The target is coenzyme PQQ synthesis protein D (PqqD) from Clostridium collagenovorans. The site is a patch of β-strands and adjoining loops, where aromatic and aliphatic side chains lie beside charged and polar ones. The binder is a nanobody, numbered sequentially rather than by an antibody scheme.

Target sequence: MIQDVIWETKGLIKKIEVINMEIKLNKNIVYRYESKLFGGKTFIFNINDQKILLSDILAFDILRLIENEARSVEEIICTMNEKYKRDISDKIRVFISKMCSNQILIQN

Starting nanobody: QVQLVESGGGLVQPGGRLRLSCAASGFTFRIYVMQWYRQSPGTERELVAAILTSDGSTDYGDSVKGRFTISRDNAKTTVYLEMNSLKPEDTATYYCSAFIARADYWGRGTQVTVSS

Computed backbone of the complex, before any changes:
């Protein structure tokens, strides 16, 4: 019982920390949107290892939003939901998770 | 010195064929995309074809699909544009382009003229 309460409390603390977590663009990342290539793609380059990822226009909008200033995950979601006039929160969370796994985005 | 040099342009009859080449030299960073663009006087530059160096994926402008083919050599320093079933509307200066992460590079262009 005490361990269950501690576990549930830790889960709540992690959820609060994720909502408040600030994300920024890693220093070695360059990105550009190419509207005429492959139906419109965001090219994301890591200049240190010369790897490339291709994503969609949402990636470009998110990367532009945070290129000069770290932002919380909540701010990114609210801004993008307003821009796209629909709830795309889950897509944004998946994108952020993927970009963090690839060292494109990092925690501030 | 970074250079892109196009060759293979010329005068050809309608229905004819040409092969353009673009030799890339002097690049110290990875080239991610090689492209062909074309432009006629008084028009905007239009995408003809592109090839991704990572996996060889290709893309084409709608007006040339099925007639033109972009490819790379084994050394990956030369890109080709095979042009078949040429039409007068294909008359243009054809430019090779490459982009690396921070910059775009362009060749000087090669003229293709399709006329009877």
């Amino acid at each position: 019982m005490i361990q269950d309460v501690i576990w549930e409390t830790k889960g709540l603390i992690k959820k609060i920390e994720v909502i408040n977590m600030e994300i920024k663009l890693n220093k070695n990342i360059v990105y550009r949107y190419e509207s005429k290539l492959f139906g419109g793609k965001t090219f994301i380059f890591n200049i240190n290892d010369q790897k490339i990822l291709l994503s969609d226009i949402l990636a470009f909008d998110i990367l532009r939003l945070i290129e000069n200033e770290a932002r919380s995950v909540e701010e990114i979601i609210c801004t993008m939901n307003e821009k796209y006039k629909r709830d795309i929160s889950d897509k944004i969370r998946v994108f952020i998770s993927k970009m963090c796994s690839n060292q494109i985005l990092i925690q501030n | 010195q970074v250079q892109l040099v196009e060759s293979g342009g010329g005068l050809v009859q309608p229905g004819g064929r040409l092969r353009l080449s673009c030799a890339a030299s002097g690049f110290t960073f990875r080239i991610y995309v090689m492209q062909w663009y074309r432009q006629s006087p008084g028009t905007e530059r239009e995408l003809v074809a592109a090839i991704l160096t990572s996996d060889g994926s290709t893309d084409y402008g709608d007006s040339v699909k099925g007639r033109f083919t972009i490819s790379r050599d084994n050394a990956k320093t030369t890109v080709y544009l095979e042009m078949n079933s040429l039409k007068p509307e294909d008359t243009a200066t054809y430019y090779c382009s490459a982009f690396i992460a921070r910059a775009d590079y362009w060749g000087r262009g090669t003229q293709v003229t399709v006329s009877s």

All structures and effects described here come from comparing computed models, and none is measured.

At the start, the binder's CDR1 lies against target Phe43, Phe45, Gln50 and Ile52. CDR2 and framework Leu47 meet the target loop bearing Leu37 and Phe38, while CDR3 covers target Val30, Arg32, Glu34 and nearby hydrophobic residues. Each design is compared with the parent sequence, the best one up to that point.

## Design 1

Swapping phenylalanine 99 to methionine in CDR3 is predicted to boost binding. Phe99 touches target Arg32, Glu34, Leu37, Phe43 and Phe45. Met99 gives up Leu37 and Phe43 but keeps the rest, and the backbone of binder Ala101 gains a hydrogen bond to target Arg32. A flexible, nonpolar chain may fit this partly charged surface more comfortably than a rigid ring. Met99 enters the parent sequence.

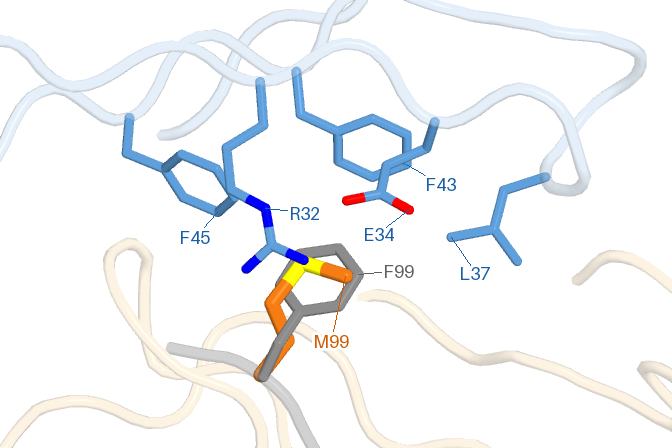
Phenylalanine 99 to methionine beside target Arg32, Glu34 and Phe45, with the old side chain gray, the new one orange and target residues blue. These views use one predicted model apiece and draw its polar contacts as dashes; a bond that most other predictions lack is treated as absent in the text.

## Design 2

With tyrosine 32 to phenylalanine in CDR1 and arginine 102 to isoleucine in CDR3, predicted affinity is lower. Binder Phe32, lacking the hydroxyl, retains target Phe45 and Ile52 but trades Gln50 for Phe43. Binder Ile102 rests on target Val30, as the arginine does. Binder Ala101 loses its contact with that valine and its hydrogen bond to target Arg32. Either swap could be responsible, and neither is kept.

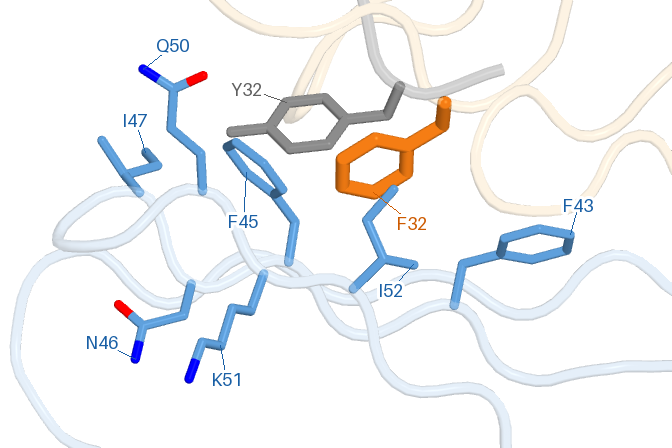
Tyrosine 32 to phenylalanine near target Phe43, Phe45, Gln50 and Ile52.

## Design 3

Methionine 99 to alanine is strongly disfavored by the calculation. The methyl group only grazes target Arg32 and no longer reaches Glu34 or Phe45. Binder Tyr32 leaves target Gln50 for Phe43 and a hydrogen bond to Arg32, while binder Ala101 loses its own bond to that arginine. Position 99 appears to need enough length to fill the space between the partners, so Met99 stays.

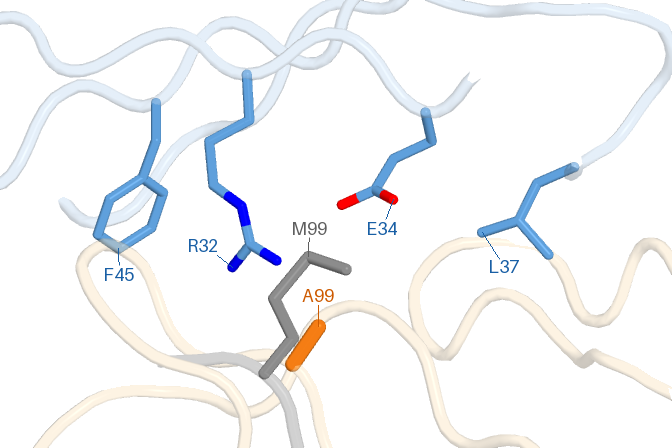
Methionine 99 to alanine beside target Arg32, Glu34 and Phe45.

## Design 4

The design combining arginine 30 to serine in CDR1 with methionine 99 to arginine is predicted to bind much worse. Binder Arg30 lies against target Gln50 and hydrogen-bonds to it, whereas serine hardly reaches it. Binder Arg99 forms a salt bridge with target Glu34, but sits near the positive charge of Arg32 and loses Phase45-side packing, leaving target Phe45 uncontacted from this position. Repulsion and lost packing plausibly outweigh the bridge, although the swaps are not separated. Both are dropped.

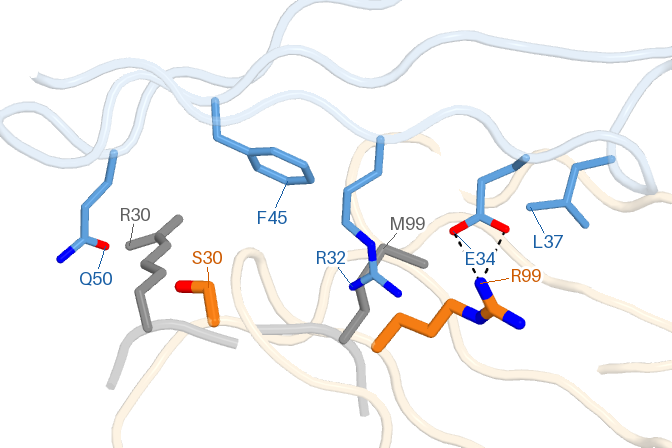
Methionine 99 to arginine and arginine 30 to serine, with target Arg32, Glu34, Phe45 and Gln50.

## Design 5

Valine 33 to isoleucine in CDR1, together with leucine 52 to arginine in CDR2, is predicted to diminish binding sharply. Binder Ile33 preserves the contact with target Phe43. Binder Leu52 nestles against target Phe38 and Leu54, but arginine only brushes them, and binder Arg30 and Tyr32 lose their packing against target Gln50. A charge on this hydrophobic patch is a likely, though unisolated, cause. The parent sequence is unchanged.

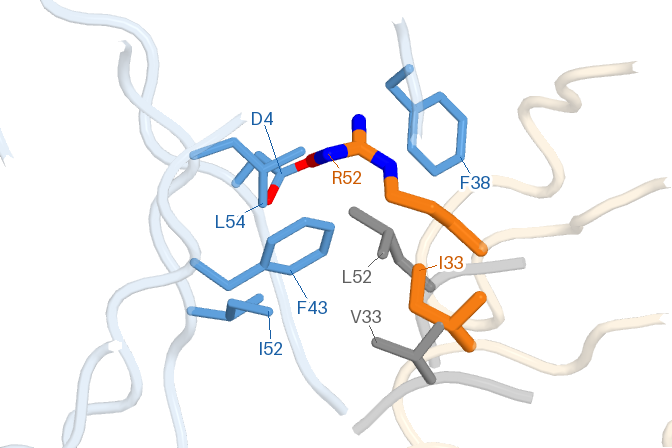
Leucine 52 to arginine and valine 33 to isoleucine near target Phe38, Phe43 and Leu54.

## Design 6

Predicted affinity is far lower with methionine 99 to glutamine and alanine 103 to tyrosine, both in CDR3. The model finds no reliable placement for the binder, so new contacts cannot be assigned. Glutamine brings a polar amide where methionine meets target Phe45, and tyrosine adds bulk where alanine just skims target Arg32. Either might disturb the fit, and both are discarded.

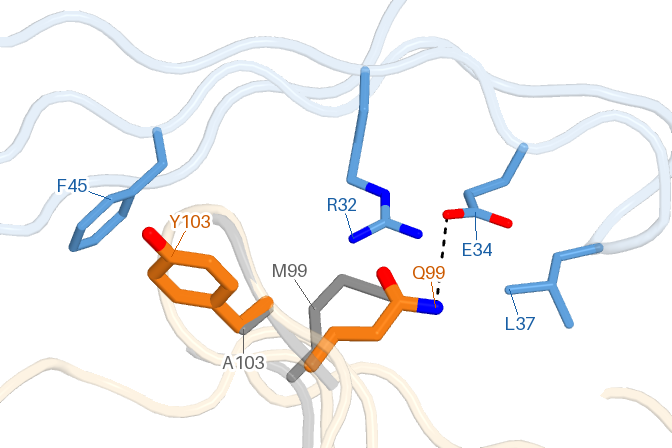
Methionine 99 to glutamine and alanine 103 to tyrosine, with target Arg32, Glu34 and Phe45.

## Design 7

Serine 54 to arginine in CDR2 and aspartate 104 to tyrosine in CDR3 leave predicted affinity about the same. Binder Arg54 lies against target Ile52, which serine scarcely reaches. Binder Tyr104 replaces the aspartate's salt bridge to target Arg32 with a hydrogen bond to Glu34. Gains and losses may cancel, but the bridge appears dispensable in this combination. Neither swap is carried forward.

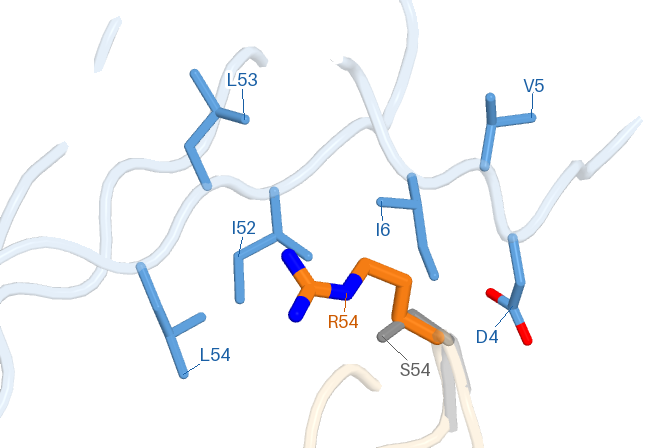
Serine 54 to arginine near target Ile52 and Leu54, with the old binder laid onto the new pose.

## Design 8

The calculation is essentially indifferent to aspartate 59 to asparagine in CDR2. Both side chains touch target Phe38 and hydrogen-bond to its backbone, and asparagine also reaches target Leu37. This suggests that a small polar group suffices here, with or without charge. The parent sequence retains Asp59.

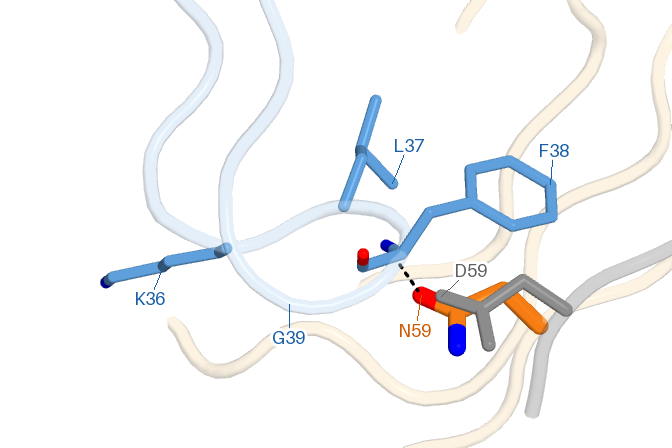
Aspartate 59 to asparagine beside target Leu37 and Phe38.

## Design 9

Arginine 30 to glycine, serine 57 to leucine in CDR2 and methionine 99 to arginine are together heavily disfavored by the calculation. Binder Gly30 has no side chain to hold target Gln50, while binder Leu57 makes fuller contact with target Phe38 than serine does. Binder Arg99 again pairs with target Glu34 close to the like-charged Arg32 and loses Phe45. As in design 4, changes at 30 and 99 coincide, so their costs cannot be divided. None of the swaps is kept.

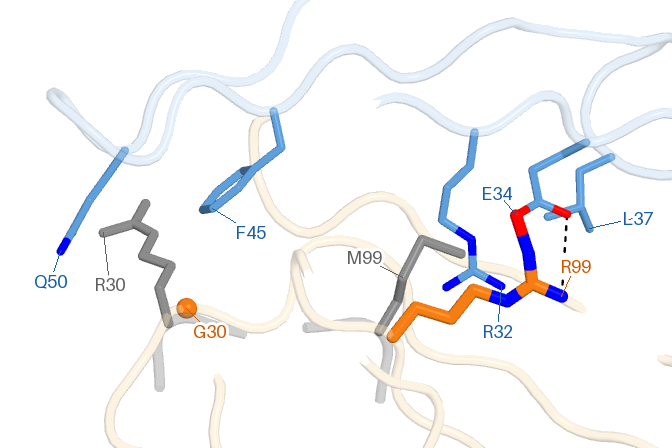
Methionine 99 to arginine and arginine 30 to glycine, with target Arg32, Glu34, Phe45 and Gln50.

## Design 10

A binder with arginine 30 to lysine, tyrosine 32 to phenylalanine and aspartate 59 to asparagine is predicted to bind worse. Binder Lys30 touches target Gln50 without the arginine's hydrogen bond. Binder Phe32 keeps the tyrosine's packing partners, and Asn59 keeps the bond to the backbone of target Phe38. Because Asn59 alone is neutral, suspicion falls on the CDR1 swaps, though the contacts explain little. The parent sequence stands.

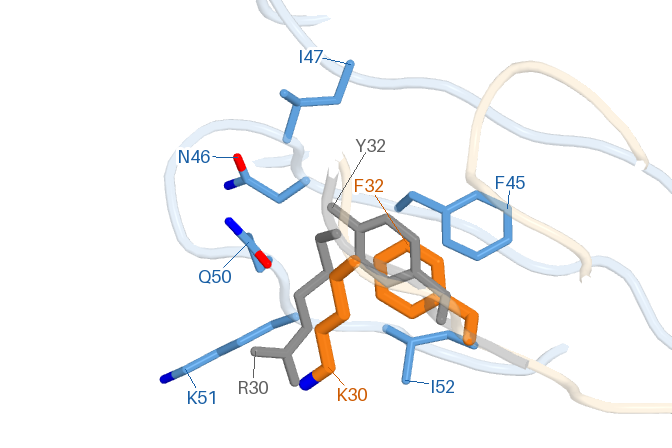
Tyrosine 32 to phenylalanine and arginine 30 to lysine near target Phe45, Gln50 and Ile52.

## Design 11

The combination of arginine 30 to histidine, serine 57 to leucine and, in CDR3, isoleucine 100 to alanine is favored by the calculation. Binder His30 stays against target Gln50 without a hydrogen bond, so that bond is apparently not essential. Binder Leu57 gives target Phe38 a nonpolar partner. Binder Ile100 has no stable target contact, whereas the Ala100 backbone takes over from Ala101 in hydrogen-bonding to target Arg32. The gain cannot be credited to any one swap, and all three join the parent sequence.

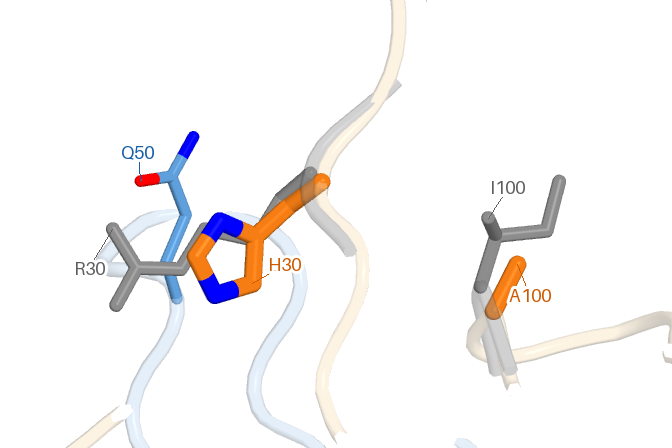
Arginine 30 to histidine and isoleucine 100 to alanine, with target Gln50.

## Design 12

Tyrosine 32 to methionine, alanine 101 to phenylalanine and arginine 102 to phenylalanine give a much lower predicted affinity. Binder Met32 keeps target Ile52 but loses Phe45 and Gln50, and binder His30 also leaves Gln50. In CDR3, Phe101 spreads over target Val30, Tyr31, Arg32 and Phe45, while Phe102 remains on Val30. The broader CDR3 contact may fail to compensate for the loosened CDR1, or may itself displace it. The swaps are dropped.

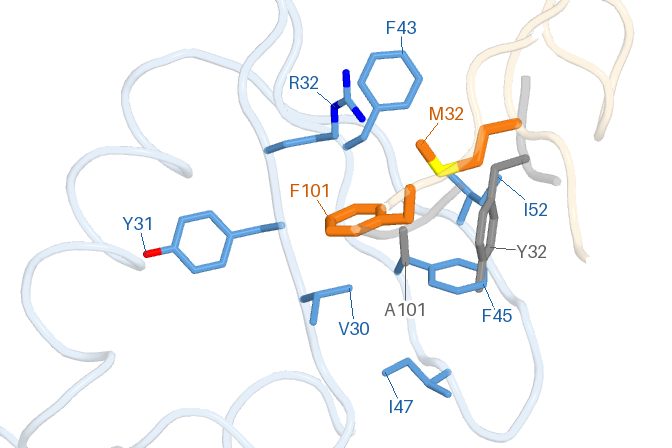
Alanine 101 to phenylalanine and tyrosine 32 to methionine among target Val30, Tyr31, Arg32, Phe45 and Ile52.

## Design 13

Swapping histidine 30 to serine, threonine 53 to serine in CDR2 and methionine 99 to arginine is predicted to diminish binding greatly. The binding geometry is too uncertain to read contacts from. In the parent sequence, His30 meets target Gln50, Met99 meets target Arg32, Glu34 and Phe43, and Thr53 has no lasting contact. The result echoes the earlier pairings of a small residue at 30 with arginine at 99, and nothing is carried forward.

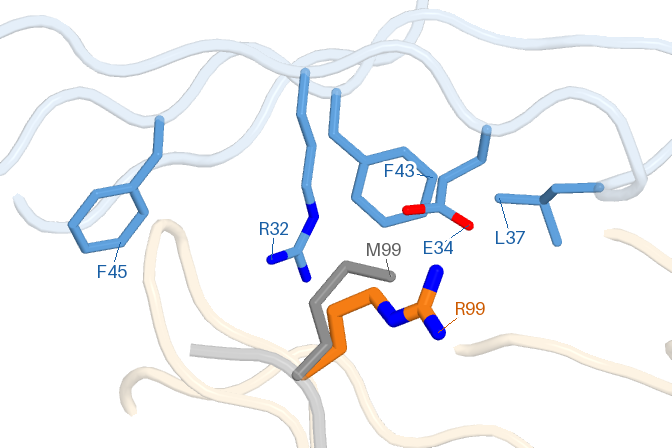
Methionine 99 to arginine, with target Arg32, Glu34 and Phe43.

## Design 14

With tyrosine 32 to methionine, aspartate 59 to phenylalanine and alanine 101 to methionine, the nanobody is predicted to bind far worse. No dependable arrangement of the complex emerges. The swaps remove the ring that meets target Phe45, Gln50 and Ile52, remove the polar group bonded to the target Phe38 backbone, and add bulk by target Val30. Any of these could contribute, and the parent sequence is retained.

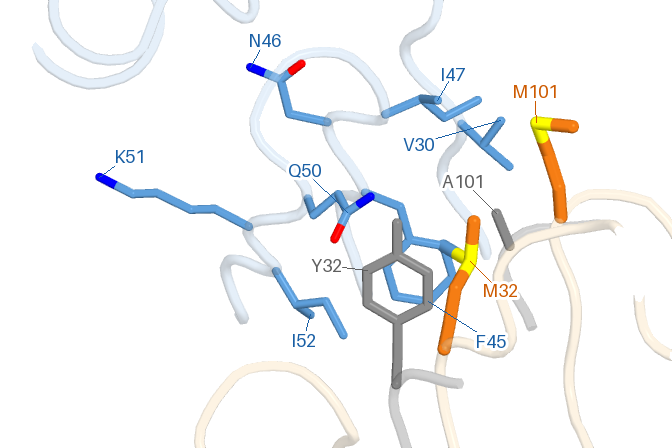
Tyrosine 32 to methionine and alanine 101 to methionine, with target Val30, Phe45, Gln50 and Ile52.

## Design 15

Predicted affinity is higher with serine 54 to glutamine and threonine 58 to isoleucine, both in CDR2. Where serine is almost out of reach of target Ile52, binder Gln54 rests against it and hydrogen-bonds to its backbone. Binder Tyr32 also gains contact with target Lys51. Position 58 only grazes target Phe38 before and after, so glutamine is the likelier contributor, although it is not tested alone. Both swaps enter the parent sequence.

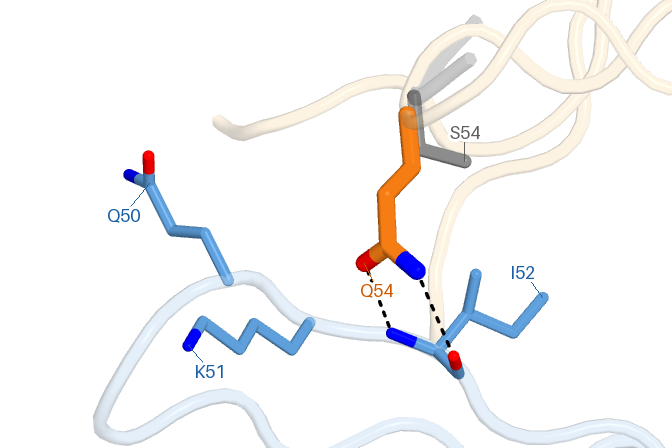
Serine 54 to glutamine beside target Gln50, Lys51 and Ile52.

## Design 16

Glutamine 54 to leucine with isoleucine 58 to valine is disfavored by the calculation. Binder Leu54 cannot form the side-chain hydrogen bond and makes only glancing contact with target Ile52, while Val58 remains marginal to target Phe38. Binder Tyr32 loses target Lys51, and binder Ala101 loses target Ile47. This supports the inference that position 54 benefits from reach and a polar tip. Gln54 and Ile58 stay.

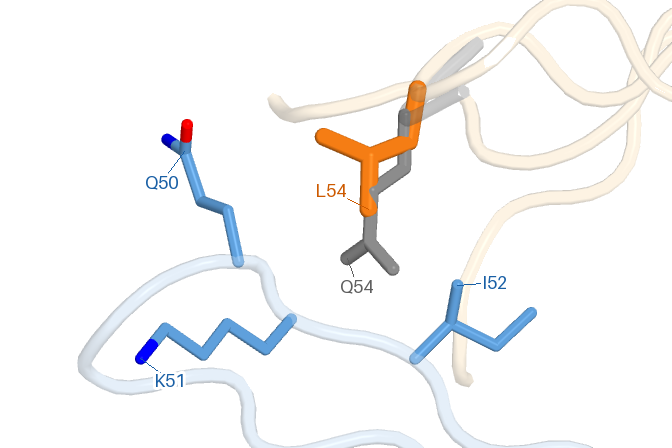
Glutamine 54 to leucine beside target Gln50, Lys51 and Ile52.

## Design 17

On its own, tyrosine 32 to tryptophan is predicted to diminish binding. The larger ring keeps target Phe45 and Ile52 and reaches Val30, Arg32 and Phe43, but abandons Gln50 and Lys51. Binder Met99 and Ala101 both lose target Phe45, and binder Leu52 loses target Phe38. Tryptophan seems to gain its contacts at its neighbors' expense, and Tyr32 is retained.

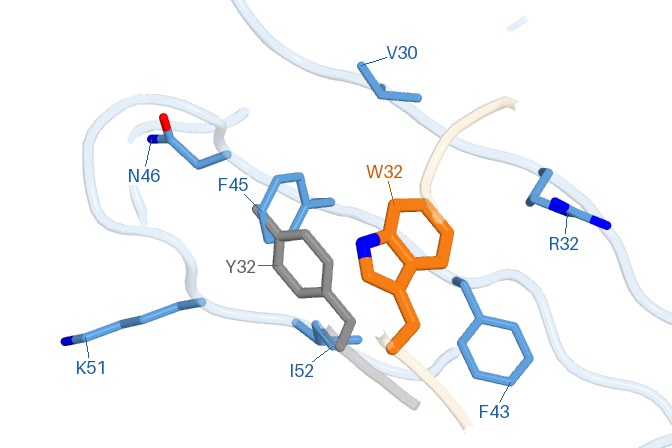
Tyrosine 32 to tryptophan among target Val30, Arg32, Phe43, Phase45 and Ile52.

## What the predictions favor

Design 15 is the best overall and is predicted to bind far better than the starting nanobody, with a confidently modelled interface. It carries His30, Gln54, Leu57, Ile58, Met99 and Ala100.

Final sequence: QVQLVESGGGLVQPGGRLRLSCAASGFTFHIYVMQWYRQSPGTERELVAAILTQDGLIDYGDSVKGRFTISRDNAKTTVYLEMNSLKPEDTATYYCSAMAARADYWGRGTQVTVSS

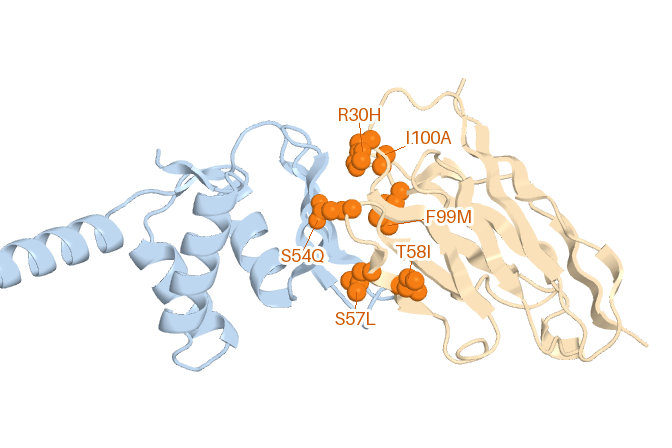
The final complex, with the target pale blue, the binder pale orange and side chains that differ from the start as orange spheres.

The predictions favor a long, flexible, nonpolar side chain at binder position 99, spanning target Arg32, Glu34, Phe43 and Phe45. At position 32 they favor tyrosine, which links target Phe45 to the stretch from Gln50 to Ile52. Position 30 is best served by a side chain that reaches Gln50, such as histidine, and position 54 by a polar one that reaches the backbone of target Ile52, such as glutamine.

Around target Phe38, the favored binder has leucines at 52 and 57 and a small hydrogen-bonding residue at 59, either aspartate or asparagine. Binder Val33 on target Phe43 and Ala101 on target Val30, Phe45 and Ile47 fill out the nonpolar contact.

The clearest swaps to avoid are alanine at 99 and tryptophan at 32, each disfavored alone. Arginine or glutamine at 99, arginine at 52, serine or glycine at 30, phenylalanine or methionine at 32, leucine at 54 and bulky residues at 101 appear only in disfavored combinations, so the evidence against each is less direct. In these models, an extra salt bridge or a broader contact does not pay when the surrounding packing is lost.